# Replacements in an antibody Fv modelled against an AlpA family phage regulatory protein

The target was an AlpA family phage regulatory protein from Acidovorax: MNHSPAFEGTLINRKTVQELTHKCPASIHNALNAKGPYFDPDFPRPIKLGMGRGNYWIEEEVRVWLAKQVALSRQPLRKGGAHN

The starting heavy (HC) and light (LC) variable domains, each numbered sequentially, were: VH: DVQLQESGPSLVKPSQTLSLTCSVTGDSITSDGWSWIRKFPGNRLEYMGYVSQFGGTYYNPSLKSRISITRDTSKNQYYLDLNSVTTEDTATYYCANDDLDYWGQGTLVTVSA VL: DIVLTQSPATLSVTPGNSVSLSCRASQSVGDELHWYQQKSHESPRLLIKYASERDSGIPSRFSGSGSGTDFTLSINSVETEDFGMYFCQQDYEDPETFGGGTKLEIK

Co-folded model of the target and the binder:
């Protein structure tokens, strides 16, 4: 065991990320693909746990990303501007 | 150390509901999602659906009106109900975790008059 | 649905020889393609995950390659315990789907 503070986040699998975000599997793949046109650098990166196929996300990170999407969606649109 | 075990009837009559139980030991069912898969005679595998860590469900559209997957966290079990079965539902049924790393032994269910 | 087409349907091999099994997807699945072995009266066993990664405890004679639509499982120097069914599986898009399988049998 390490002497640092223990990991305190909740781990969720891809299918749970799909449920929370309403993304299909392909949409999650595309959000993580740095070479693709749908790359989202803010989308949370998974943690790979060594055995089996398990890719996991920190639930709190996914929920923070969701809150950001809600906030961006509720901003007034401006011509030629980025959303903030 | 996760183990899965299917249980339920081996023979079901046409038009009845096929009901199976998967018992999970070695982990809590809330730590993962859980799937049902079936293997038809002739070795064709079909993914049937899952129940998520939060209790949400996904069903293969080929089965959407007939399938229900539920769970009971206090018993550490999840369930398959397949309504209105026909002889074409004869298959070996497997429970598995979401990522298909751990599988039950499978149970053959025959649908016959 | 993404269709996975496995070939050949049956592969007869003398132990000690090497074989390759093919899986072709009807559309790209990236690297979300996994290989399972199923012996008679057993449950499927994960061999290769994400096209090329051996699962823990899988012998090094098993290897996977490919991406997108064309994938290969290779078995170098087949042993008698390797005979059985081999399935590819994708989880890139719902519903998840399996290939039709390749039966590996003794020649």
């Amino acid at each position: 065991m390490n002497h640092s503070p223990a990991f305190e986040g909740t781990l969720i699998n891809r299918k749970t990320v799909q449920e929370l975000t309403h993304k299909c599997p392909a949409s999650i793949h595309n959000a993580l693909n740095a070479k693709g046109p749908y790359f989202d650098p803010d989308f949370p990166r998974p943690i790979k746990l060594g055995m089996g196929r398990g890719n996991y996300w920190i639930e709190e990170e996914v929920r923070v990303w969701l809150a950001k999407q809600v906030a961006l969606s509720r901003q007034p649109l401006r011509k030629g501007g980025a959303h903030n | 150390d996760v183990q899965l075990q299917e249980s339920g009837p081996s023979l079901v009559k046409p038009s009845q509901t096929l009901s199976l139980t998967c018992s999970v030991t070695g982990d809590s069912i809330t730590s993962d999602g859980w799937s049902w898969i079936r293997k038809f005679p002739g070795n064709r595998l079909e993914y049937m659906g899952y129940v998520s860590q939060f209790g949400g469900t996904y069903y293969n559209p080929s089965l959407k009106s007939r399938i229900s997957i539920t769970r009971d966290t206090s018993k550490n079990q999840y369930y398959l109900d397949l309504n209105s079965v026909t002889t074409e539902d004869t298959a070996t049924y497997y429970c598995a975790n979401d990522d298909l790393d751990y599988w039950g032994q499978g149970t053959l269910v025959t649908v016959s008059a | 649905d993404i269709v996975l087409t496995q070939s050949p349907a049956t592969l007869s091999v003398t132990p000690g020889n090497s074989v390759s099994l093919s899986c072709r997807a009807s559309q790209s699945v990236g690297d979300e393609l996994h290989w399972y072995q199923q012996k008679s009266h057993e449950s499927p066993r994960l061999l290769i995950k994400y096209a090329s990664e051996r699962d823990s405890g899988i012998p090094s004679r098993f290897s996977g390659s490919g991406s997108g639509t064309d994938f290969t499982l290779s078995i170098n120097s087949v042993e008698t315990e390797d005979f059985g069914m081999y399935f590819c599986q994708q989880d890139y898009e719902d519903p998840e789907t399996f290939g039709g399988g390749t039966k590996l049998e003794i020649k």

All structures and effects described here were predicted by computation, and none was measured by experiment.

## Design 1: LC G30->A

LC G30, in CDR-L1, had no lasting contact with the target. Predicted binding by the G30->A variant surpassed that of the starting design, and it became the parent sequence. The new methyl group rested against target H29, and LC E32 gained a hydrogen bond to the same histidine, although HC D98 lost its salt bridge to target K15. Alanine probably added a little surface while steadying the loop.

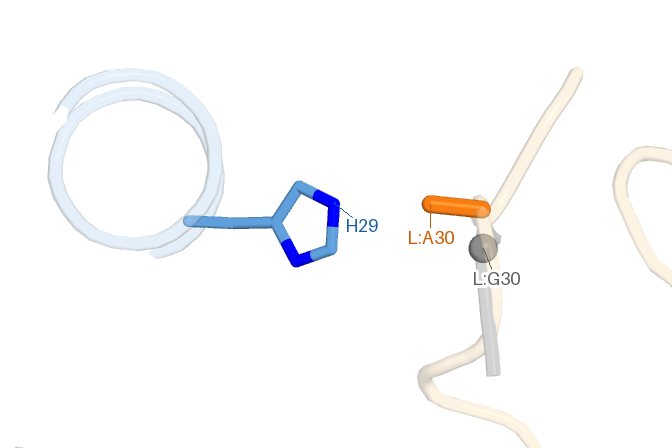
LC G30->A beside target H29, with the old side chain in gray, the new one in orange and the target in blue. Here and below, any dashes link polar atoms that lie close in one sampled model; only those that persist from model to model count as bonds in the text.

## Design 2: HC S52->T, HC F54->L and LC D94->E

In CDR-H2, HC S52 hydrogen-bonded to target E19, and HC F54 lay against target I12, T16, E19, L20 and E59. LC D94, in CDR-L3, touched target P25. This variant was predicted to bind more tightly than the parent sequence, and all three replacements were carried forward.

HC T52 kept the hydrogen bond and added packing against target K15 and E19, while HC L54 covered a smaller patch at target T16 and L20. The longer LC E94 kept target P25 and hydrogen-bonded to target Q18, as HC Y50 now did too. This design alone could not apportion the credit.

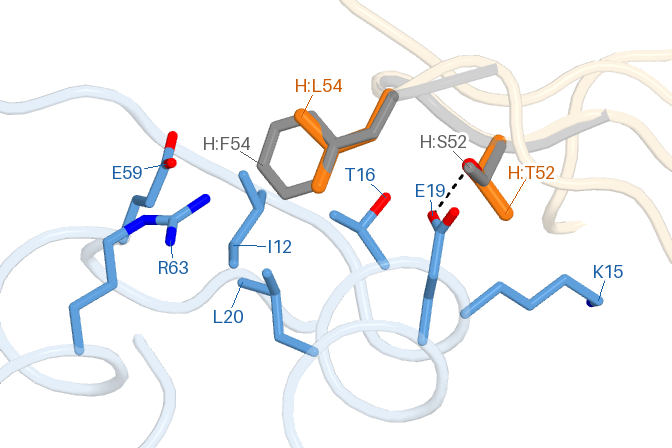
HC S52->T and F54->L among target I12, K15, T16, E19 and L20.

## Design 3: HC Y50->Q

HC Y50, in CDR-H2, lay against target K15 and hydrogen-bonded to target Q18. The short version for Y50->Q was likely much worse binding, so tyrosine stayed. No reliable binding arrangement emerged to inspect. Glutamine can form hydrogen bonds, but it presumably could not replace the broad ring alongside the lysine.

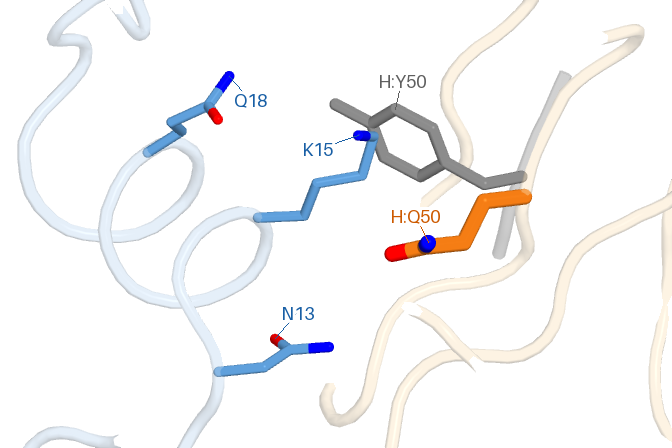
HC Y50->Q near target N13, K15 and Q18.

## Design 4: HC D101->R

HC D101, in CDR-H3, touched target G52 and hydrogen-bonded to the backbone of target R53. The prediction was that recognition would deteriorate should D101->R be made, and it was not adopted. Arginine only grazed target G52, and LC D55 lost its bond to that glycine's backbone. A long, positive side chain probably suited this arginine-bearing loop less well than a short hydrogen-bond acceptor.

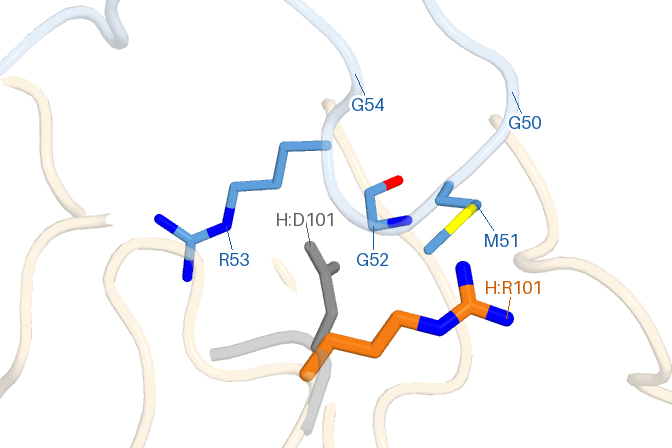
HC D101->R beside the target loop from G50 to G54.

## Design 5: LC E96->Y

LC E96, in CDR-L3, formed a salt bridge with target K15. E96->Y was expected to weaken the complex greatly, so the parent sequence stood. The variant could not be placed on the target with confidence. Losing the lysine's charge partner and crowding the site with a ring were both plausible causes.

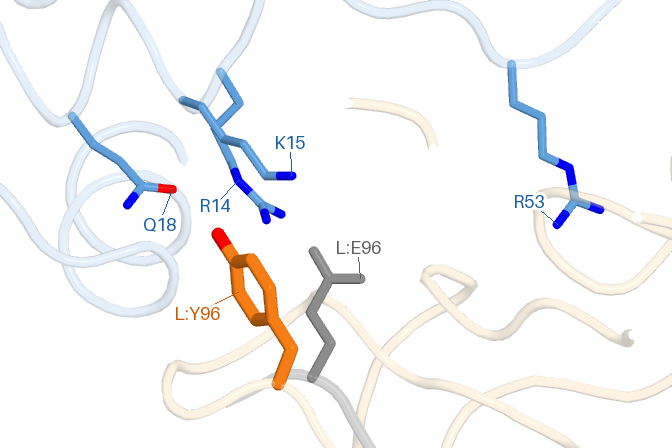
LC E96->Y near target R14, K15, Q18 and R53.

## Design 6: HC D98->N

HC D98, in CDR-H3, hydrogen-bonded to target N13, and met target K15 through packing and a backbone hydrogen bond. With D98->N introduced, the predicted affinity rose, and this became the parent sequence.

Asparagine kept the bond to target N13 and the packing on K15, though not the backbone bond, and HC T52 gained contact with target T16. The aspartate's salt bridge had been absent since design 1, so a neutral amide may have done the remaining job without the cost of burying a charge.

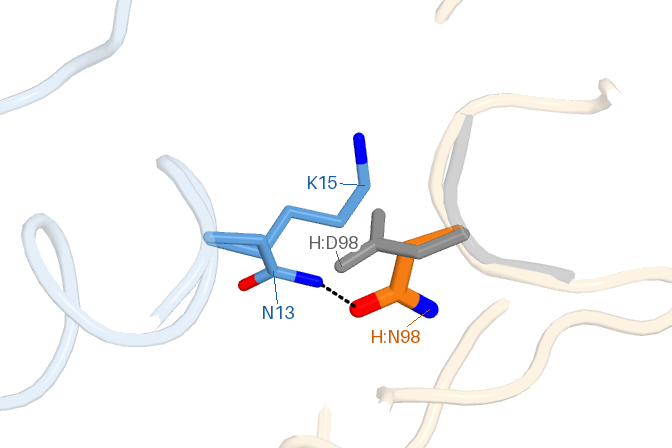
HC D98->N beside target N13 and K15.

## Design 7: HC T52->S

HC T52 now sat against target K15, T16 and E19 and hydrogen-bonded to E19. Modelled binding by the T52->S variant trailed that of the parent sequence, so threonine was retained. Serine preserved the hydrogen bond but none of the packing, and HC Q53 lost its backbone bond to target T16. This reversal isolated one part of design 2 and suggested that threonine's methyl group usefully filled space against the target helix.

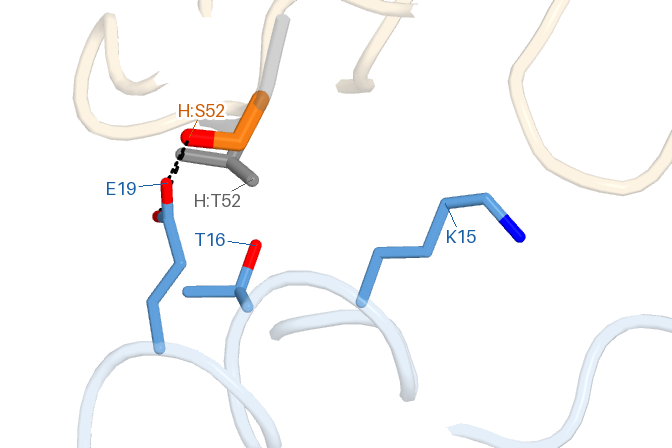
HC T52->S beside target K15, T16 and E19.

## Design 8: LC D31->N, LC E32->Y and LC S52->T

In CDR-L1, LC D31 only brushed target H29, whereas LC E32 hydrogen-bonded to it and formed a salt bridge with target R14. LC S52, in CDR-L2, made no persistent contact. The variant was predicted to bind about as tightly as the parent sequence, which was kept.

LC N31 and T52 did not engage the target. LC Y32 gave up the salt bridge but both packed against and hydrogen-bonded to target H29, possibly an even exchange.

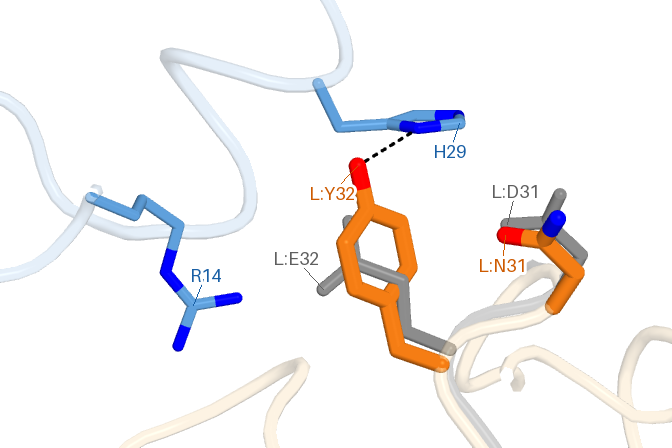
LC D31->N and E32->Y near target R14 and H29.

## Design 9: HC G33->E

HC G33, in CDR-H1, made only glancing contact with target N13. For G33->E, the computed verdict was much worse binding, and glycine stayed. No trustworthy complex was obtained. Glycine may have mattered by leaving room near target N13, so that even a possible charge partner for nearby target K15 could not be accommodated.

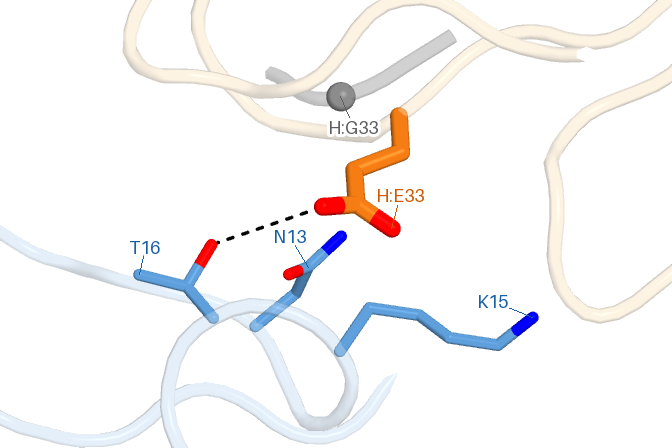
HC G33->E near target N13, K15 and T16.

## Design 10: LC S56->D

LC S56, in CDR-L2, rested against target M51. Recognition was predicted to continue essentially unaltered should S56->D be made, and the parent sequence remained. Aspartate touched the methionine as serine had, and its charge found no partner. Elsewhere, LC E53 gained a salt bridge to target K48, and HC Q53 lost packing on target T16, with no evident net effect.

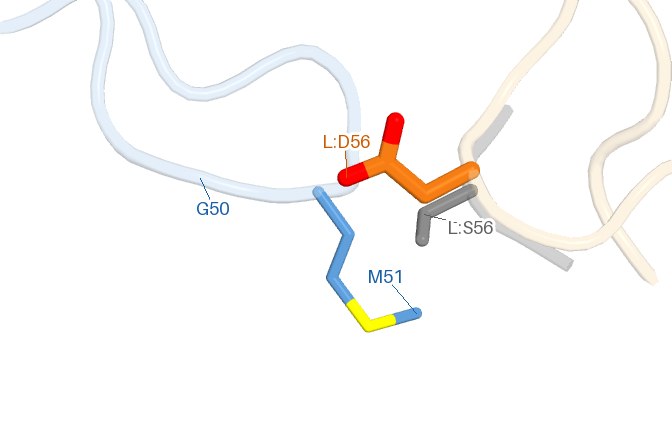
LC S56->D beside target G50 and M51.

## Design 11: HC N98->Q, LC D31->P and LC E94->D

HC N98 hydrogen-bonded to target N13 and lay against K15. LC D31 skimmed target H29, and LC E94 touched target P25 and hydrogen-bonded to Q18. Together the replacements were expected to weaken the complex, and none was kept.

HC Q98 retained the bond to target N13, LC P31 packed against target H29, and LC D94 traded its contacts for a salt bridge with target K15. However, LC A30 lost target H29 and LC E32 lost target R14. Proline may have reshaped CDR-L1, but no single replacement could be blamed.

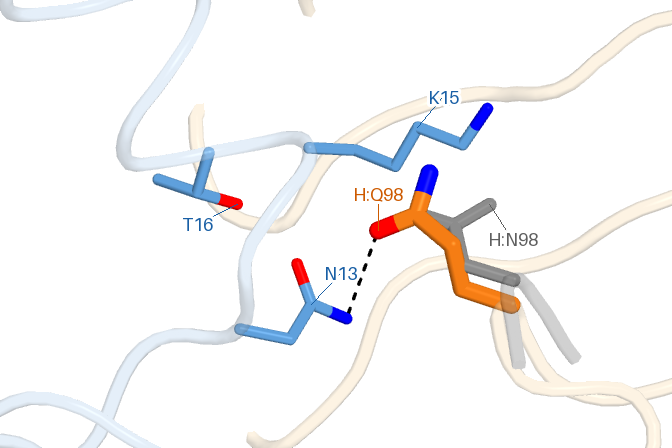
HC N98->Q near target N13, K15 and T16.

## Design 12: LC E32->L

LC E32 linked target R14 and H29 through a salt bridge and a hydrogen bond. With E32->L introduced, computed affinity held roughly steady, and the parent sequence was unchanged. Leucine simply packed against target H29, while LC E96 picked up a salt bridge to target R14 and LC D91 added packing there. These acidic neighbours may have covered for the missing glutamate.

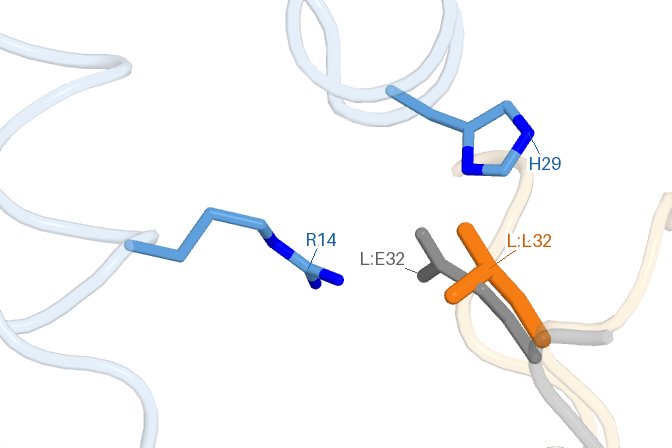
LC E32->L beside target R14 and H29.

## Design 13: LC E32->Y

The same glutamate, partner to target R14 and H29, was replaced by tyrosine without the other changes of design 8. Predicted binding by the E32->Y variant resembled that of the parent sequence, so glutamate remained. Tyrosine again packed against and hydrogen-bonded to target H29, while LC A30 lost its contact there. Acidic, aliphatic and aromatic residues all reached the histidine, suggesting that this position did not depend on its charge.

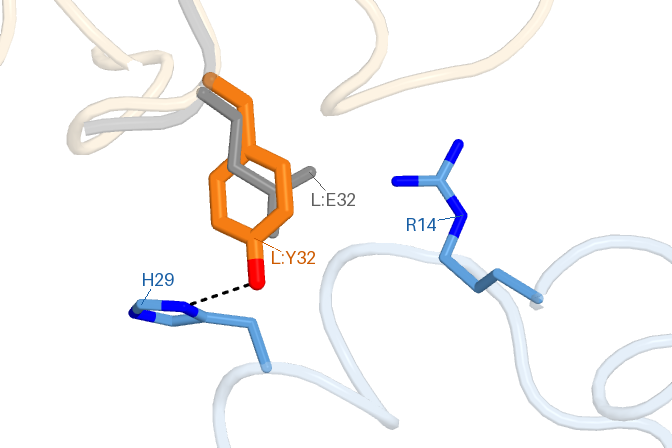
LC E32->Y beside target R14 and H29.

## Design 14: HC Q53->F, HC L54->Q and LC E94->T

HC Q53, in CDR-H2, hydrogen-bonded to the backbone of target L11 and N13 and to T16, and packed against I12 and T16. HC L54 covered target T16, E19 and L20, and LC E94 met target Q18 and P25. This variant was predicted to bind far less tightly than the parent sequence and was set aside.

No dependable arrangement was found. Phenylalanine cannot make glutamine's side-chain hydrogen bonds, glutamine is a more polar partner for target L20, and threonine has less reach than glutamate. Any of these could have contributed.

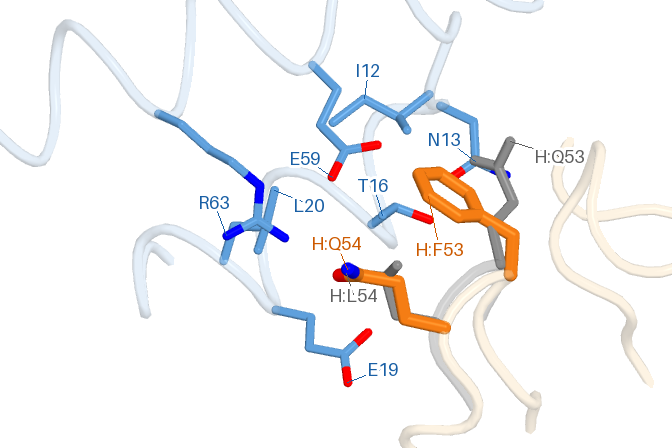
HC Q53->F and L54->Q, overlaid on the parent sequence's pose, near target I12, N13, T16, E19 and L20.

## Design 15: HC D32->N, LC K49->E and LC S56->K

HC D32, in CDR-H1, hydrogen-bonded to target N13. Framework residue LC K49 lay against target G52 and R53 and bonded to the G52 backbone, while LC S56 touched target M51. In short, the prediction was worse binding, so the parent sequence stood.

LC E49 formed salt bridges with target K48 and R53 but let go of G52, and LC K56 lost target M51. Both HC N32 and HC N98 lacked the former hydrogen bonds to target N13. The new charge pairs apparently did not repay these combined losses.

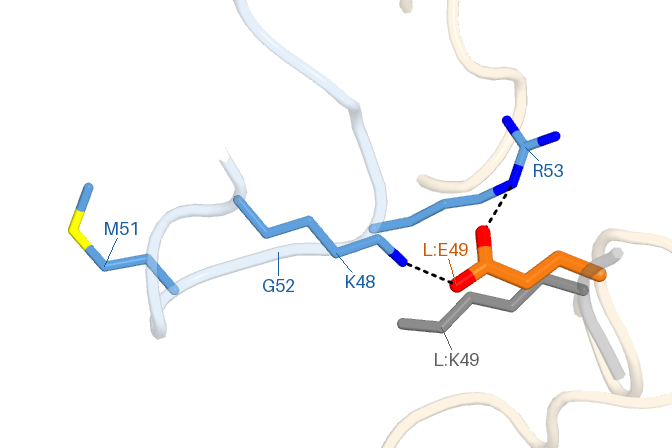
LC K49->E near target K48, M51, G52 and R53.

## Design 16: HC N98->L

HC N98 offered an amide to target N13 while resting against K15. Should N98->L be made, recognition was predicted to deteriorate sharply, so asparagine stayed. Leucine packed against both residues but could not form the hydrogen bond, and HC T52 and Q53 lost some of their hold on target E19 and T16. Similar size evidently did not substitute for polarity beside target N13.

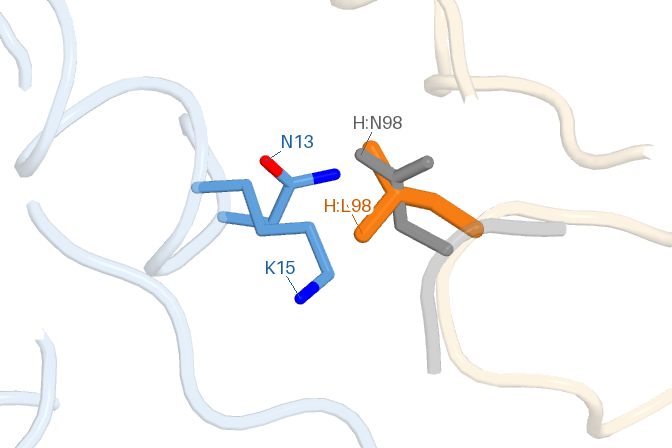
HC N98->L beside target N13 and K15.

## Design 17: HC Y50->E

HC Y50 contacted target K15 by packing and Q18 by a hydrogen bond. Y50->E was expected to weaken the complex and was not carried forward. Glutamate still packed against target K15 and added a salt bridge, but the Q18 bond disappeared and HC T52 lost packing on target T16 and E19. The charge may explain why the setback was smaller than with glutamine, yet neither matched tyrosine's ring and reach.

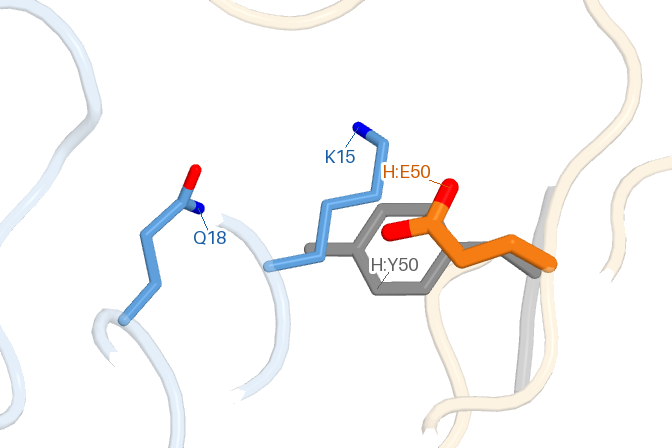
HC Y50->E beside target K15 and Q18.

## Design 18: HC T52->S, HC N98->Y and LC Q89->E

HC T52 packed along target K15, T16 and E19 and bonded to E19. HC N98 bonded to target N13 and touched K15, and LC Q89, in CDR-L3, bonded to target R53. With all three replacements introduced, predicted affinity fell steeply, and the parent sequence was retained.

LC E89 made a salt bridge with target R53, but HC S52 lost its packing, HC Y98 lacked the bond to target N13, and HC Q53 loosened from target I12 and T16. The HC losses echoed designs 7 and 16, and the effect of LC Q89->E alone remained unknown.

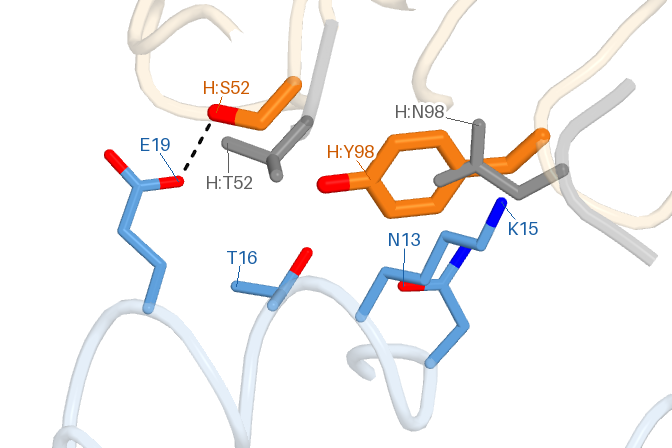
HC N98->Y and T52->S near target N13, K15, T16 and E19.

## The final sequence

Design 6 was the best overall, carrying HC S52->T, F54->L and D98->N with LC G30->A and D94->E. Its predicted binding was far better than that of the starting design, although confidence in the modelled interface was only moderate.

Its sequence was: VH: DVQLQESGPSLVKPSQTLSLTCSVTGDSITSDGWSWIRKFPGNRLEYMGYVTQLGGTYYNPSLKSRISITRDTSKNQYYLDLNSVTTEDTATYYCANNDLDYWGQGTLVTVSA VL: DIVLTQSPATLSVTPGNSVSLSCRASQSVADELHWYQQKSHESPRLLIKYASERDSGIPSRFSGSGSGTDFTLSINSVETEDFGMYFCQQDYEEPETFGGGTKLEIK

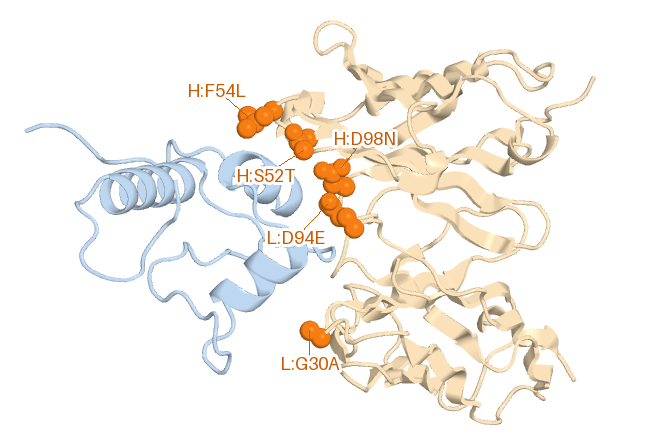
The whole final complex, with the target in pale blue, the binder in pale orange and the side chains that differ from the start as orange spheres.

## What this target wants from a binder

Around target N13 and the helix that follows it, the predictions favored closely fitted side chains: a small neutral amide at HC 98, glycine at HC 33, tyrosine at HC 50, threonine at HC 52 and glutamate at LC 96 to pair with target K15. The best design also had hydrogen-bonding HC D32 and Q53, nonpolar HC L54 and far-reaching LC E94, though these were only varied in combination.

Around target G52 and R53, the predictions favored aspartate over arginine at HC 101. LC H34, Y36, L46, K49, Y50, D55, Q89 and D91 supplied much of the remaining packing and polar contact with that loop, but none was tested alone. Near target H29, alanine was preferred to glycine at LC 30, while LC 32 tolerated quite different residues.

The predictions disfavored a large side chain at HC 33, a hydrophobic one at HC 98, and loss of the ring at HC 50 or the acid at LC 96. They also argued against chasing salt bridges on this basic surface at the expense of existing packing and hydrogen bonds.